# Swapping side chains on a minibinder for the fluoride transporter CrcB

The target, CrcB from Bacillariophyta: MSAADACAIGVGAVCGALSRYQVGRVAADKIAKNEKLQAFAGWHTAGINVAGSFALGAITAFPSSPLSLGDPGIRPAVKTLSLSKPTSLQHRIHLSPRTKLMLGIGFCGSFTTFSTYSVDIMNMIHKGETAKACAYGFTNNAAGVIAAFAGYAIVRKFFRF

The starting binder: HHHHHHHHSPFEKALSLLSFFFSFRVKLASYFLEFVLKDREEEGASDEEAELAKPFFFALVAS

Computed backbone of the complex, before any changes:
Amino acid sequence: MSAADACAIGVGAVCGALSRYQVGRVAADKIAKNEKLQAFAGWHTAGINVAGSFALGAITAFPSSPLSLGDPGIRPAVKTLSLSKPTSLQHRIHLSPRTKLMLGIGFCGSFTTFSTYSVDIMNMIHKGETAKACAYGFTNNAAGVIAAFAGYAIVRKFFRF
Amino acid sequence: HHHHHHHHSPFEKALSLLSFFFSFRVKLASYFLEFVLKDREEEGASDEEAELAKPFFFALVAS
């Protein structure tokens, strides 16, 4: 891993962590001012984990800009078949590998939180709220990965047409 | 007063649930990775682009 890649991941991570912190502060302020929201304590964490997983899936879907490592002398028939698709602006849009690391590993990695989710599960179980813990666990995990699929599919649909 | 039955502490219950969900997430993330790799292979993606999917799989598992 190059020093530039590490720096990019670090910049993304700072921004992701600060964004998650601000969401947490807003959630805490709203709960402190409205006892009816106390029942939803912690669900902002599920929301940021699902949103972060969606973004990660979307980032994964972008084509990278590899400097040509394709086979010199690939027969024109393969390229002609590819050119049967409409040429469009989508073929010029890409995210460099470094930008993908910054956004995906850096930002989304710091924006999502496994540790807060785990503590929330432990607290719910200690309160005897096992059904709530199960629902929270399924939401953080199943909805998260489904959101990654959705983010990937939406972006890929853009580039396949 | 003596306990005659084994009890699962709240801590043990929480660990079991977290372990179950982690295994569940790994399986779901593996389906996602396979889907991504198959989709990129159909488009003729380079080995370099395919290698970028691995770090993102681990990020998805850890998120």

The site is largely helical and hydrophobic. The binder's first helix runs from target M122 and I125 past F138 and V145 to Y152 and R156, while its second lies against target L56 and I105. All structures and binding outcomes here come from computation, not experiment. Each mutant is compared with the template, the best design so far.

## L60M

Binder L60, in the second helix, packs against target L56 and A148. What does methionine do here?

Prediction: The swap is tolerated, and the template stays. M60 touches only target L56, but a flexible hydrophobic chain seems an adequate substitute.

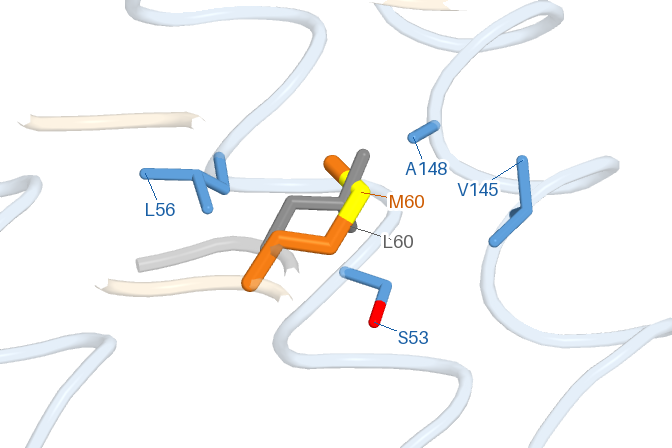
L60M near target L56 and A148, with the old side chain gray, the new one orange and target residues blue. The close-ups each come from a single predicted structure, whose polar contacts are dashed; only those that persist from model to model count as bonds in the text.

## A14P+Y31T+F32A+F35H

Binder A14 meets target M122 and I125, Y31 grazes F149, and F32 and F35 both contact F149 and Y152. How does changing all four play out?

Prediction: Binding is predicted to diminish sharply. Positions 32 and 35 both lose target Y152. Reduced aromatic packing may be responsible, as may a proline straining the helix.

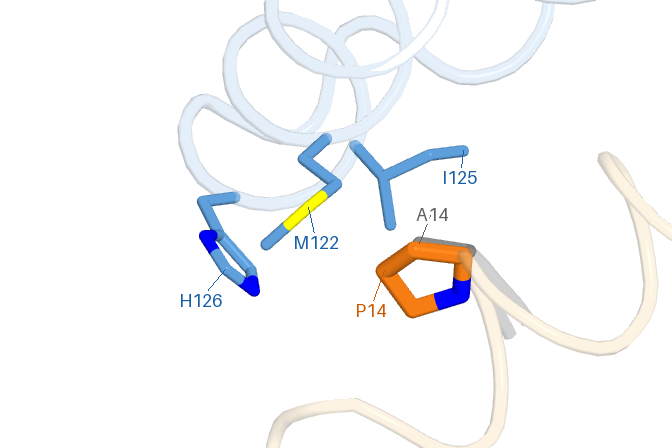
A14P beside target M122, I125 and H126.

## E43W

Binder E43 forms a salt bridge with target R156. What happens with tryptophan?

Prediction: Affinity is expected to hold about steady, so the template is unchanged. W43 lies against the arginine, perhaps making up for the lost charge pair.

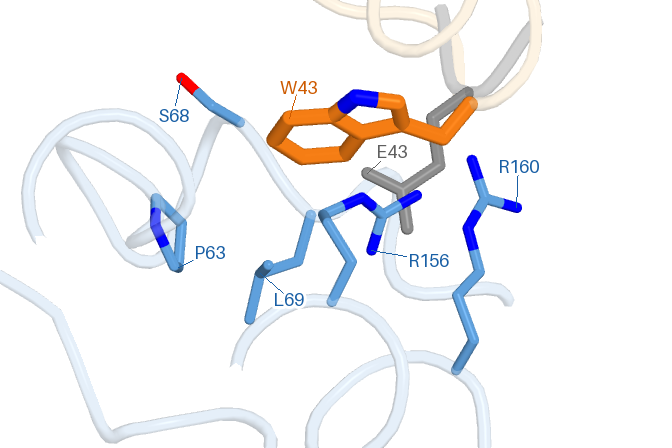
E43W near target R156 and R160.

## D39A+E48D+E49Y+F56M

Binder D39 bonds to target Y152, R156 and R160, while F56 nestles among target L56, I59, T60, K100, G104 and I105. E48 and E49 make little contact. How does this mutant fare?

Prediction: The predicted effect is negative. A39 has no salt bridges, and M56 retains only target L56, K100 and G104. Either loss could matter.

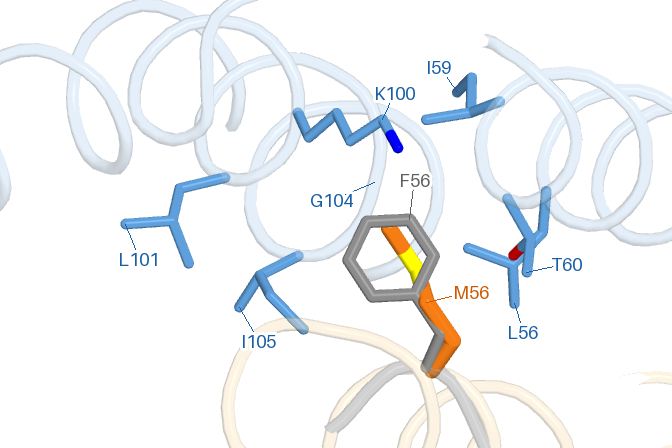
F56M among target L56, K100, G104 and I105.

## F11Y+L18K+F21Y+L28M

Along the first helix, binder F11 touches target M122; L18 touches Y117, S118 and I121; F21 covers C134, G137 and F138; and L28 meets A142 and V145. What do these swaps bring?

Prediction: They are expected to reduce affinity. Y21 adds a hydrogen bond to the target C134 backbone, but K18 keeps only S118 and M28 only V145. Charge may be poorly suited to the hydrophobic patch around position 18.

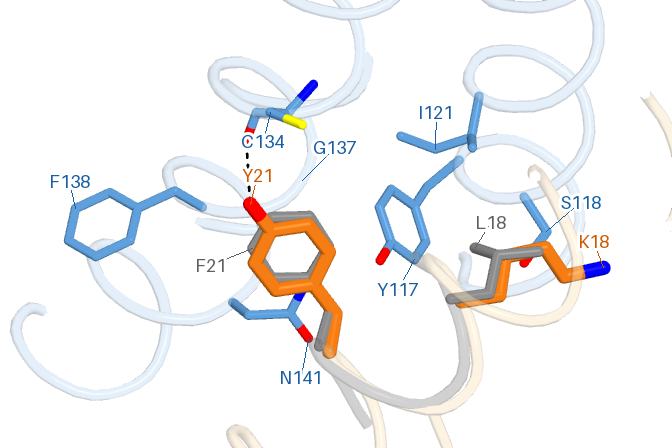
F21Y and L18K near target Y117, I121, C134 and F138.

## A14L+L28S+L52Y+S63Y

Binder A14 contacts target M122 and I125, L28 contacts A142 and V145, and L52 rests on P97. Terminal S63 hydrogen-bonds to target S53 and touches T112. What follows from resizing them?

Prediction: The combination is predicted to be damaging, although Y63 reaches target N49, F114 and N140 and L14 adds I121. Small, polar S28 loses target A142, one possible cost.

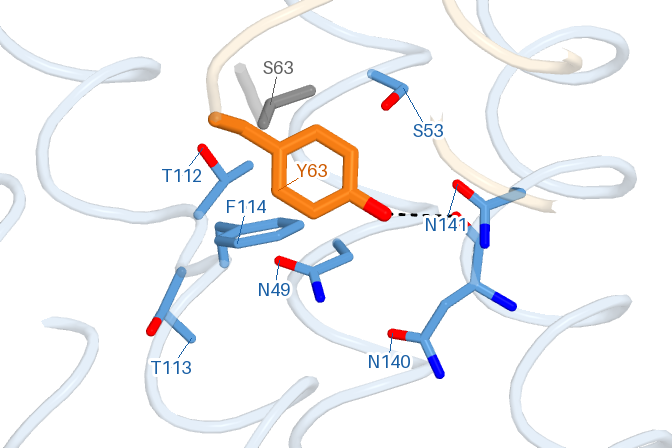
S63Y near target N49, T112, F114 and N140.

## L17E+E42D+E49Q+L60M

Binder L17 sits on target A133 and C134, and L60 on L56 and A148. E42 and E49 only brush the target. What is their joint effect?

Prediction: Modelled binding diminishes. E17 places a charge against target I125 and A133, a plausible penalty given that L60M alone is tolerated.

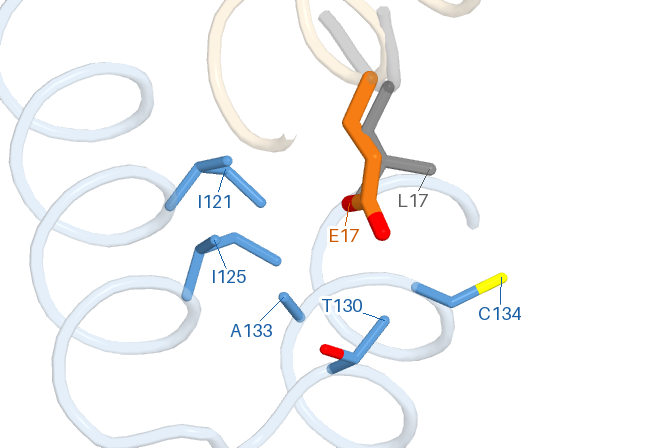
L17E beside target I125, A133 and C134.

## L18Q+V36W+E49V+F56N

Binder L18 packs by target Y117 and I121, V36 by T60 and Y152, and F56 between L56 and I105. E49 skims the loop at target F62 to S64. How do the replacements fare?

Prediction: They are predicted to be severely damaging, and no reliable binding arrangement emerges. Two hydrophobic contacts turn polar, and tryptophan may crowd position 36.

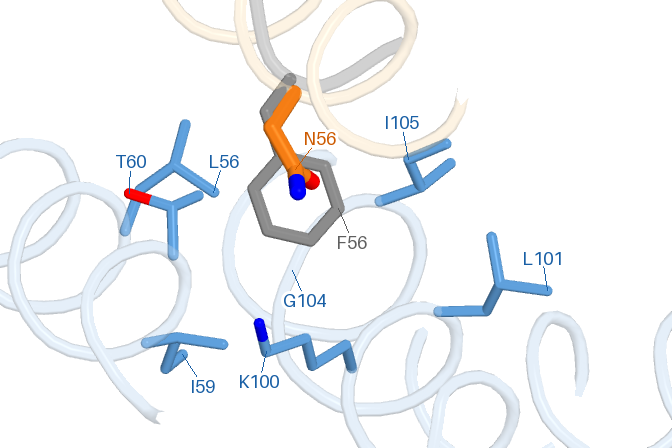
F56N with target L56, I59, G104 and I105.

## A14P+L17H+F21P+F56Y

Binder A14, L17 and F21 follow the target from M122 to F138, while F56 lies against target L56 and I105. What does this set do?

Prediction: The predicted effect is strongly negative, with the binder's placement uncertain. Two prolines could well disrupt the first helix, as proline cannot donate a backbone hydrogen bond.

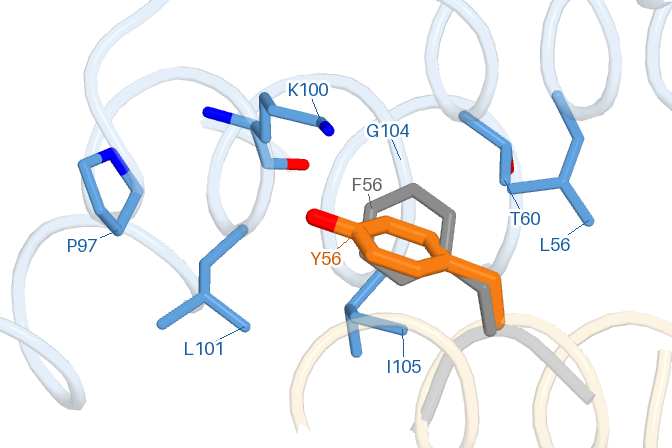
F56Y with target L56, K100 and I105.

## P10Y

Binder P10 touches target H126 at the start of the first helix. Does an aromatic ring change things?

Prediction: The swap is predicted to be tolerated but is not kept. Y10 touches the same histidine and finds no new partner.

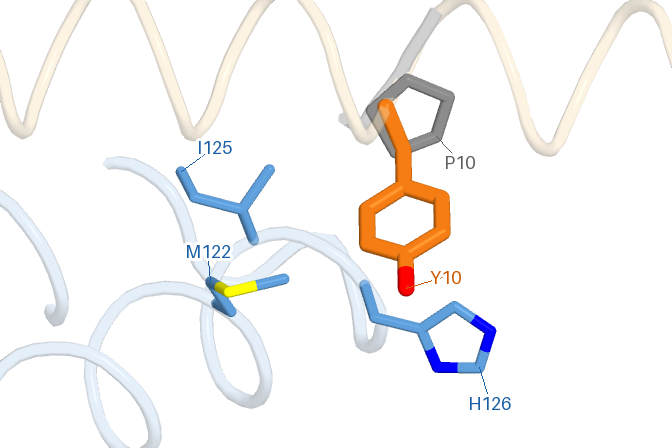
P10Y beside target H126.

## R25Y+A29F+E42D+A59E

Binder R25 hydrogen-bonds to target S53 and the N140 backbone and lies along N141 and V145. A29 grazes target V145, E42 grazes R160, and A59 touches L56. What comes of swapping them?

Prediction: Affinity is expected to fall steeply, and the complex cannot be modelled with confidence. Two added rings may crowd the target helix around V145.

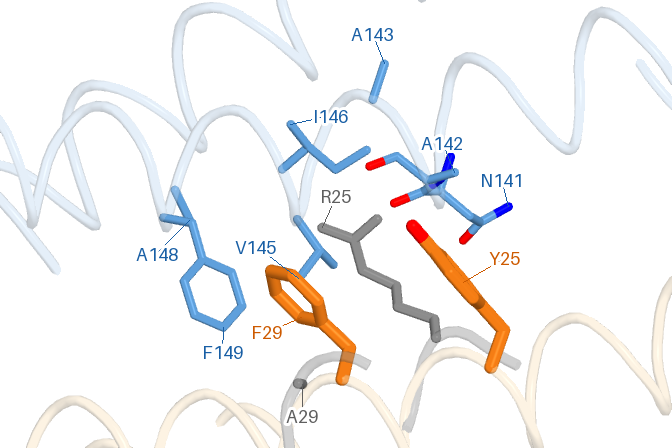
R25Y and A29F, overlaid on the template's pose, near target N141 and V145.

## F11I

Binder F11 leans on target M122. How does isoleucine compare?

Prediction: The predicted effect is neutral, and the template stays. I11 makes no lasting contact, suggesting that this edge position contributes little.

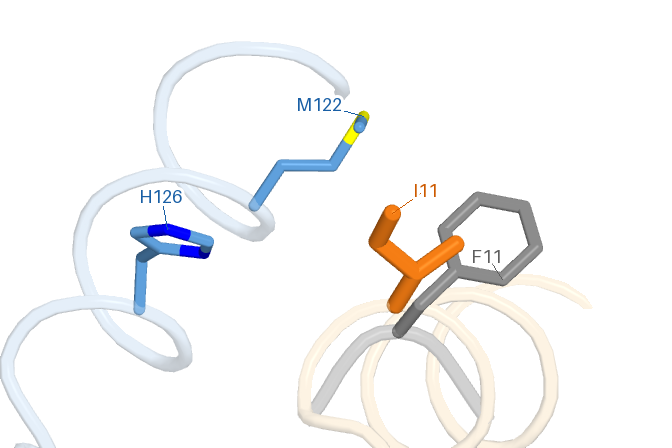
F11I near target M122 and H126.

## R25K

Binder R25 bonds to target S53 and N140 and packs along N141 and V145. What does lysine do?

Prediction: It is expected to enhance affinity, and this mutant becomes the template. K25 keeps the packing but loses both hydrogen bonds, so the contacts do not explain the gain. The slimmer chain may simply fit more easily.

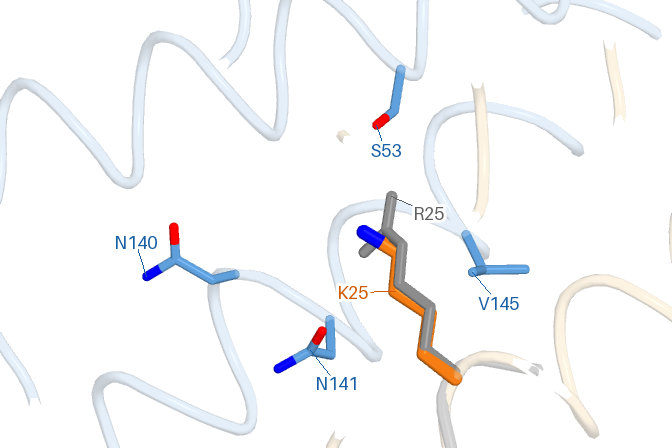
R25K among target S53, N140, N141 and V145.

## L17I

Binder L17 contacts target A133 and C134. Does the position of the branch matter?

Prediction: Computed affinity barely moves, and the template keeps leucine. I17 shifts to target I125, apparently trading one hydrophobic contact for another.

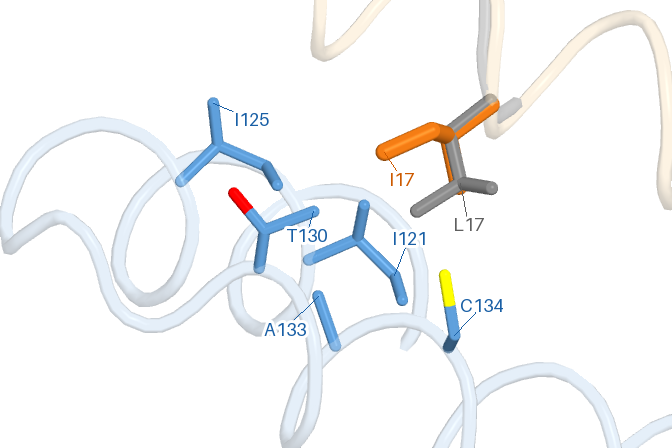
L17I near target I125, A133 and C134.

## F21I+A29V+R40L+F56Y

Binder F21 covers target C134, G137 and F138, and A29 grazes V145. R40 bonds to the target backbone at A61 and F62, and F56 packs by L56 and I105. How does this mutant compare?

Prediction: Binding is predicted to diminish. Y56 gains hydrogen bonds to the backbone of target K100 and L101, but L40 loses contact and I21 leaves C134. Those losses may outweigh the new bonds.

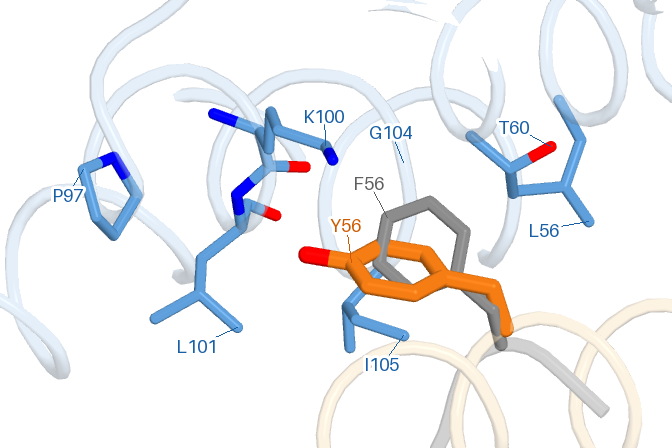
F56Y among target L56, K100, L101 and I105.

## D39E+R40K+E43D+A59Q

Binder D39 and E43 pair with target R156, R40 bonds to the backbone at A61 and F62, and A59 touches L56. What happens when shapes change but charges stay?

Prediction: The set is predicted to be advantageous, and all four swaps join the template. E39 and D43 still pair with target R156, K40 bonds to the T60 and F62 backbone, and Q59 adds I105. The fit may be better, though no single swap can be credited.

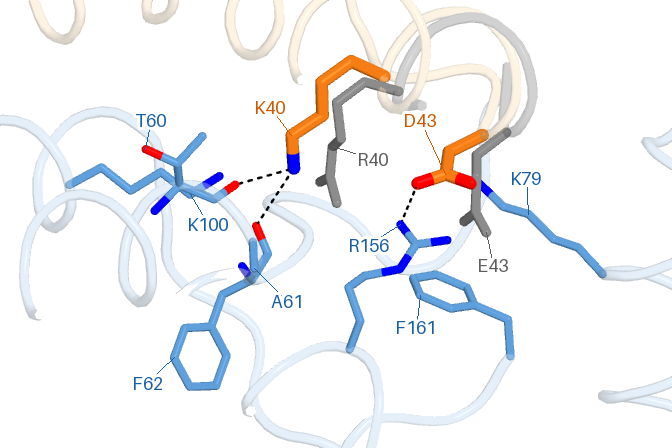
R40K and E43D near target T60, F62 and R156.

## L28F+K40R+L52M+L60K

Binder L28 contacts target A142 and V145, and K40 bonds to T60 and F62. L52 meets target P97, K100 and L101, and L60 meets S53, L56 and A148. What do these swaps yield?

Prediction: The predicted effect is heavily negative, leaving no dependable pose. Burying a charge at 60 or crowding position 28 could be the cause.

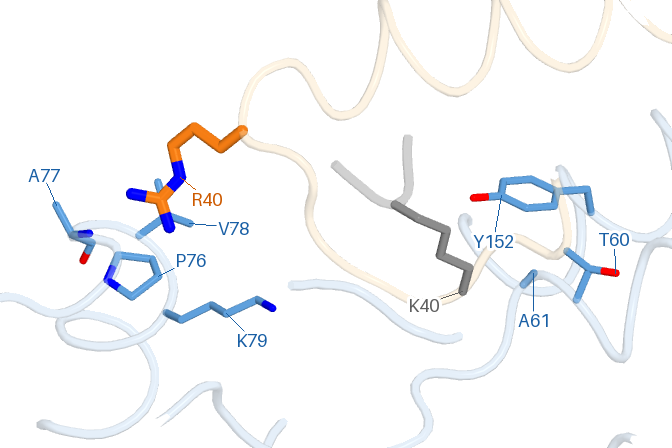
K40R, overlaid on the template's pose, near target T60, A61 and K79.

## K13R+L17Y+L18F+E49Y

Binder K13 touches target I125, L17 touches A133 and C134, and L18 touches Y117, S118 and I121. E49 now bonds to target S64 and forms a salt bridge with K100. How do larger side chains fare?

Prediction: They are expected to reduce affinity greatly. Y49 loses both polar links. Y17 and F18 keep their partners, but neighboring binder residues lose contacts, hinting that the rings displace the helix.

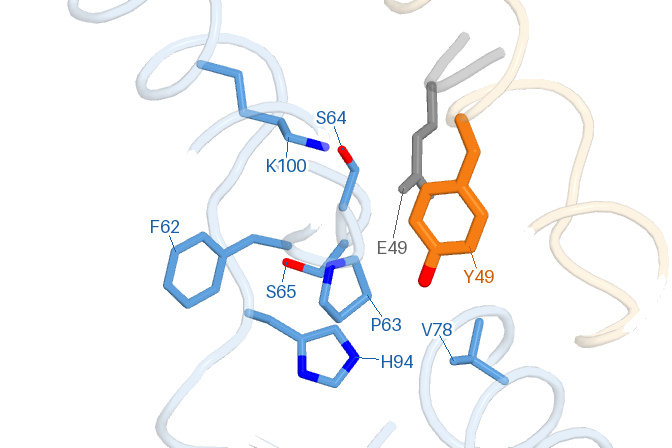
E49Y near target P63, S64 and K100.

## F35L

Binder F35 packs against target F149 and Y152. What does leucine do here?

Prediction: The swap is predicted to be damaging. L35 keeps target F149 but loses Y152, suggesting that phenylalanine's broad ring is useful for spanning both.

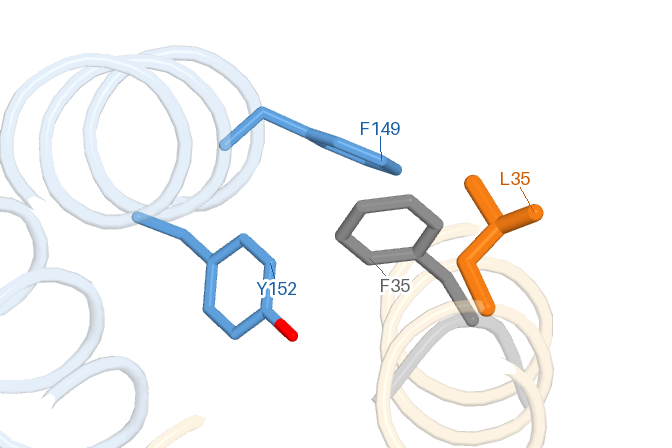
F35L beside target F149 and Y152.

## What the target wants

The best design carries R25K+D39E+R40K+E43D+A59Q and is predicted to bind far better than the start: HHHHHHHHSPFEKALSLLSFFFSFKVKLASYFLEFVLKEKEEDGASDEEAELAKPFFFQLVAS

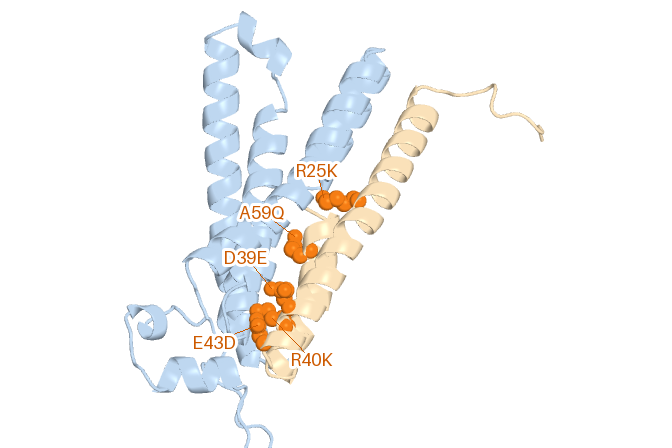
The final complex, with the target pale blue, the binder pale orange and changed side chains as orange spheres.

The predictions favor a hydrophobic binder face: leucine at 18, 28 and 60, leucine or isoleucine at 17, and phenylalanine at 21, 32, 35 and 56. The evidence is clearest for F35, which spans target F149 and Y152, since most of the others lose ground only in combined mutants.

They also favor lysine over arginine at binder position 25 and, as a group, E39 and D43 facing target R156, K40 reaching the target backbone, and Q59 beside target I105. Binder positions 10, 11 and 43 allow some variety, and 60 accepts methionine.

Mutants with prolines inside the first helix, charged or polar groups at the hydrophobic contacts, or extra bulk at 17 and 18 together all lose predicted affinity. Added hydrogen bonds alone are a poor guide to predicted improvement.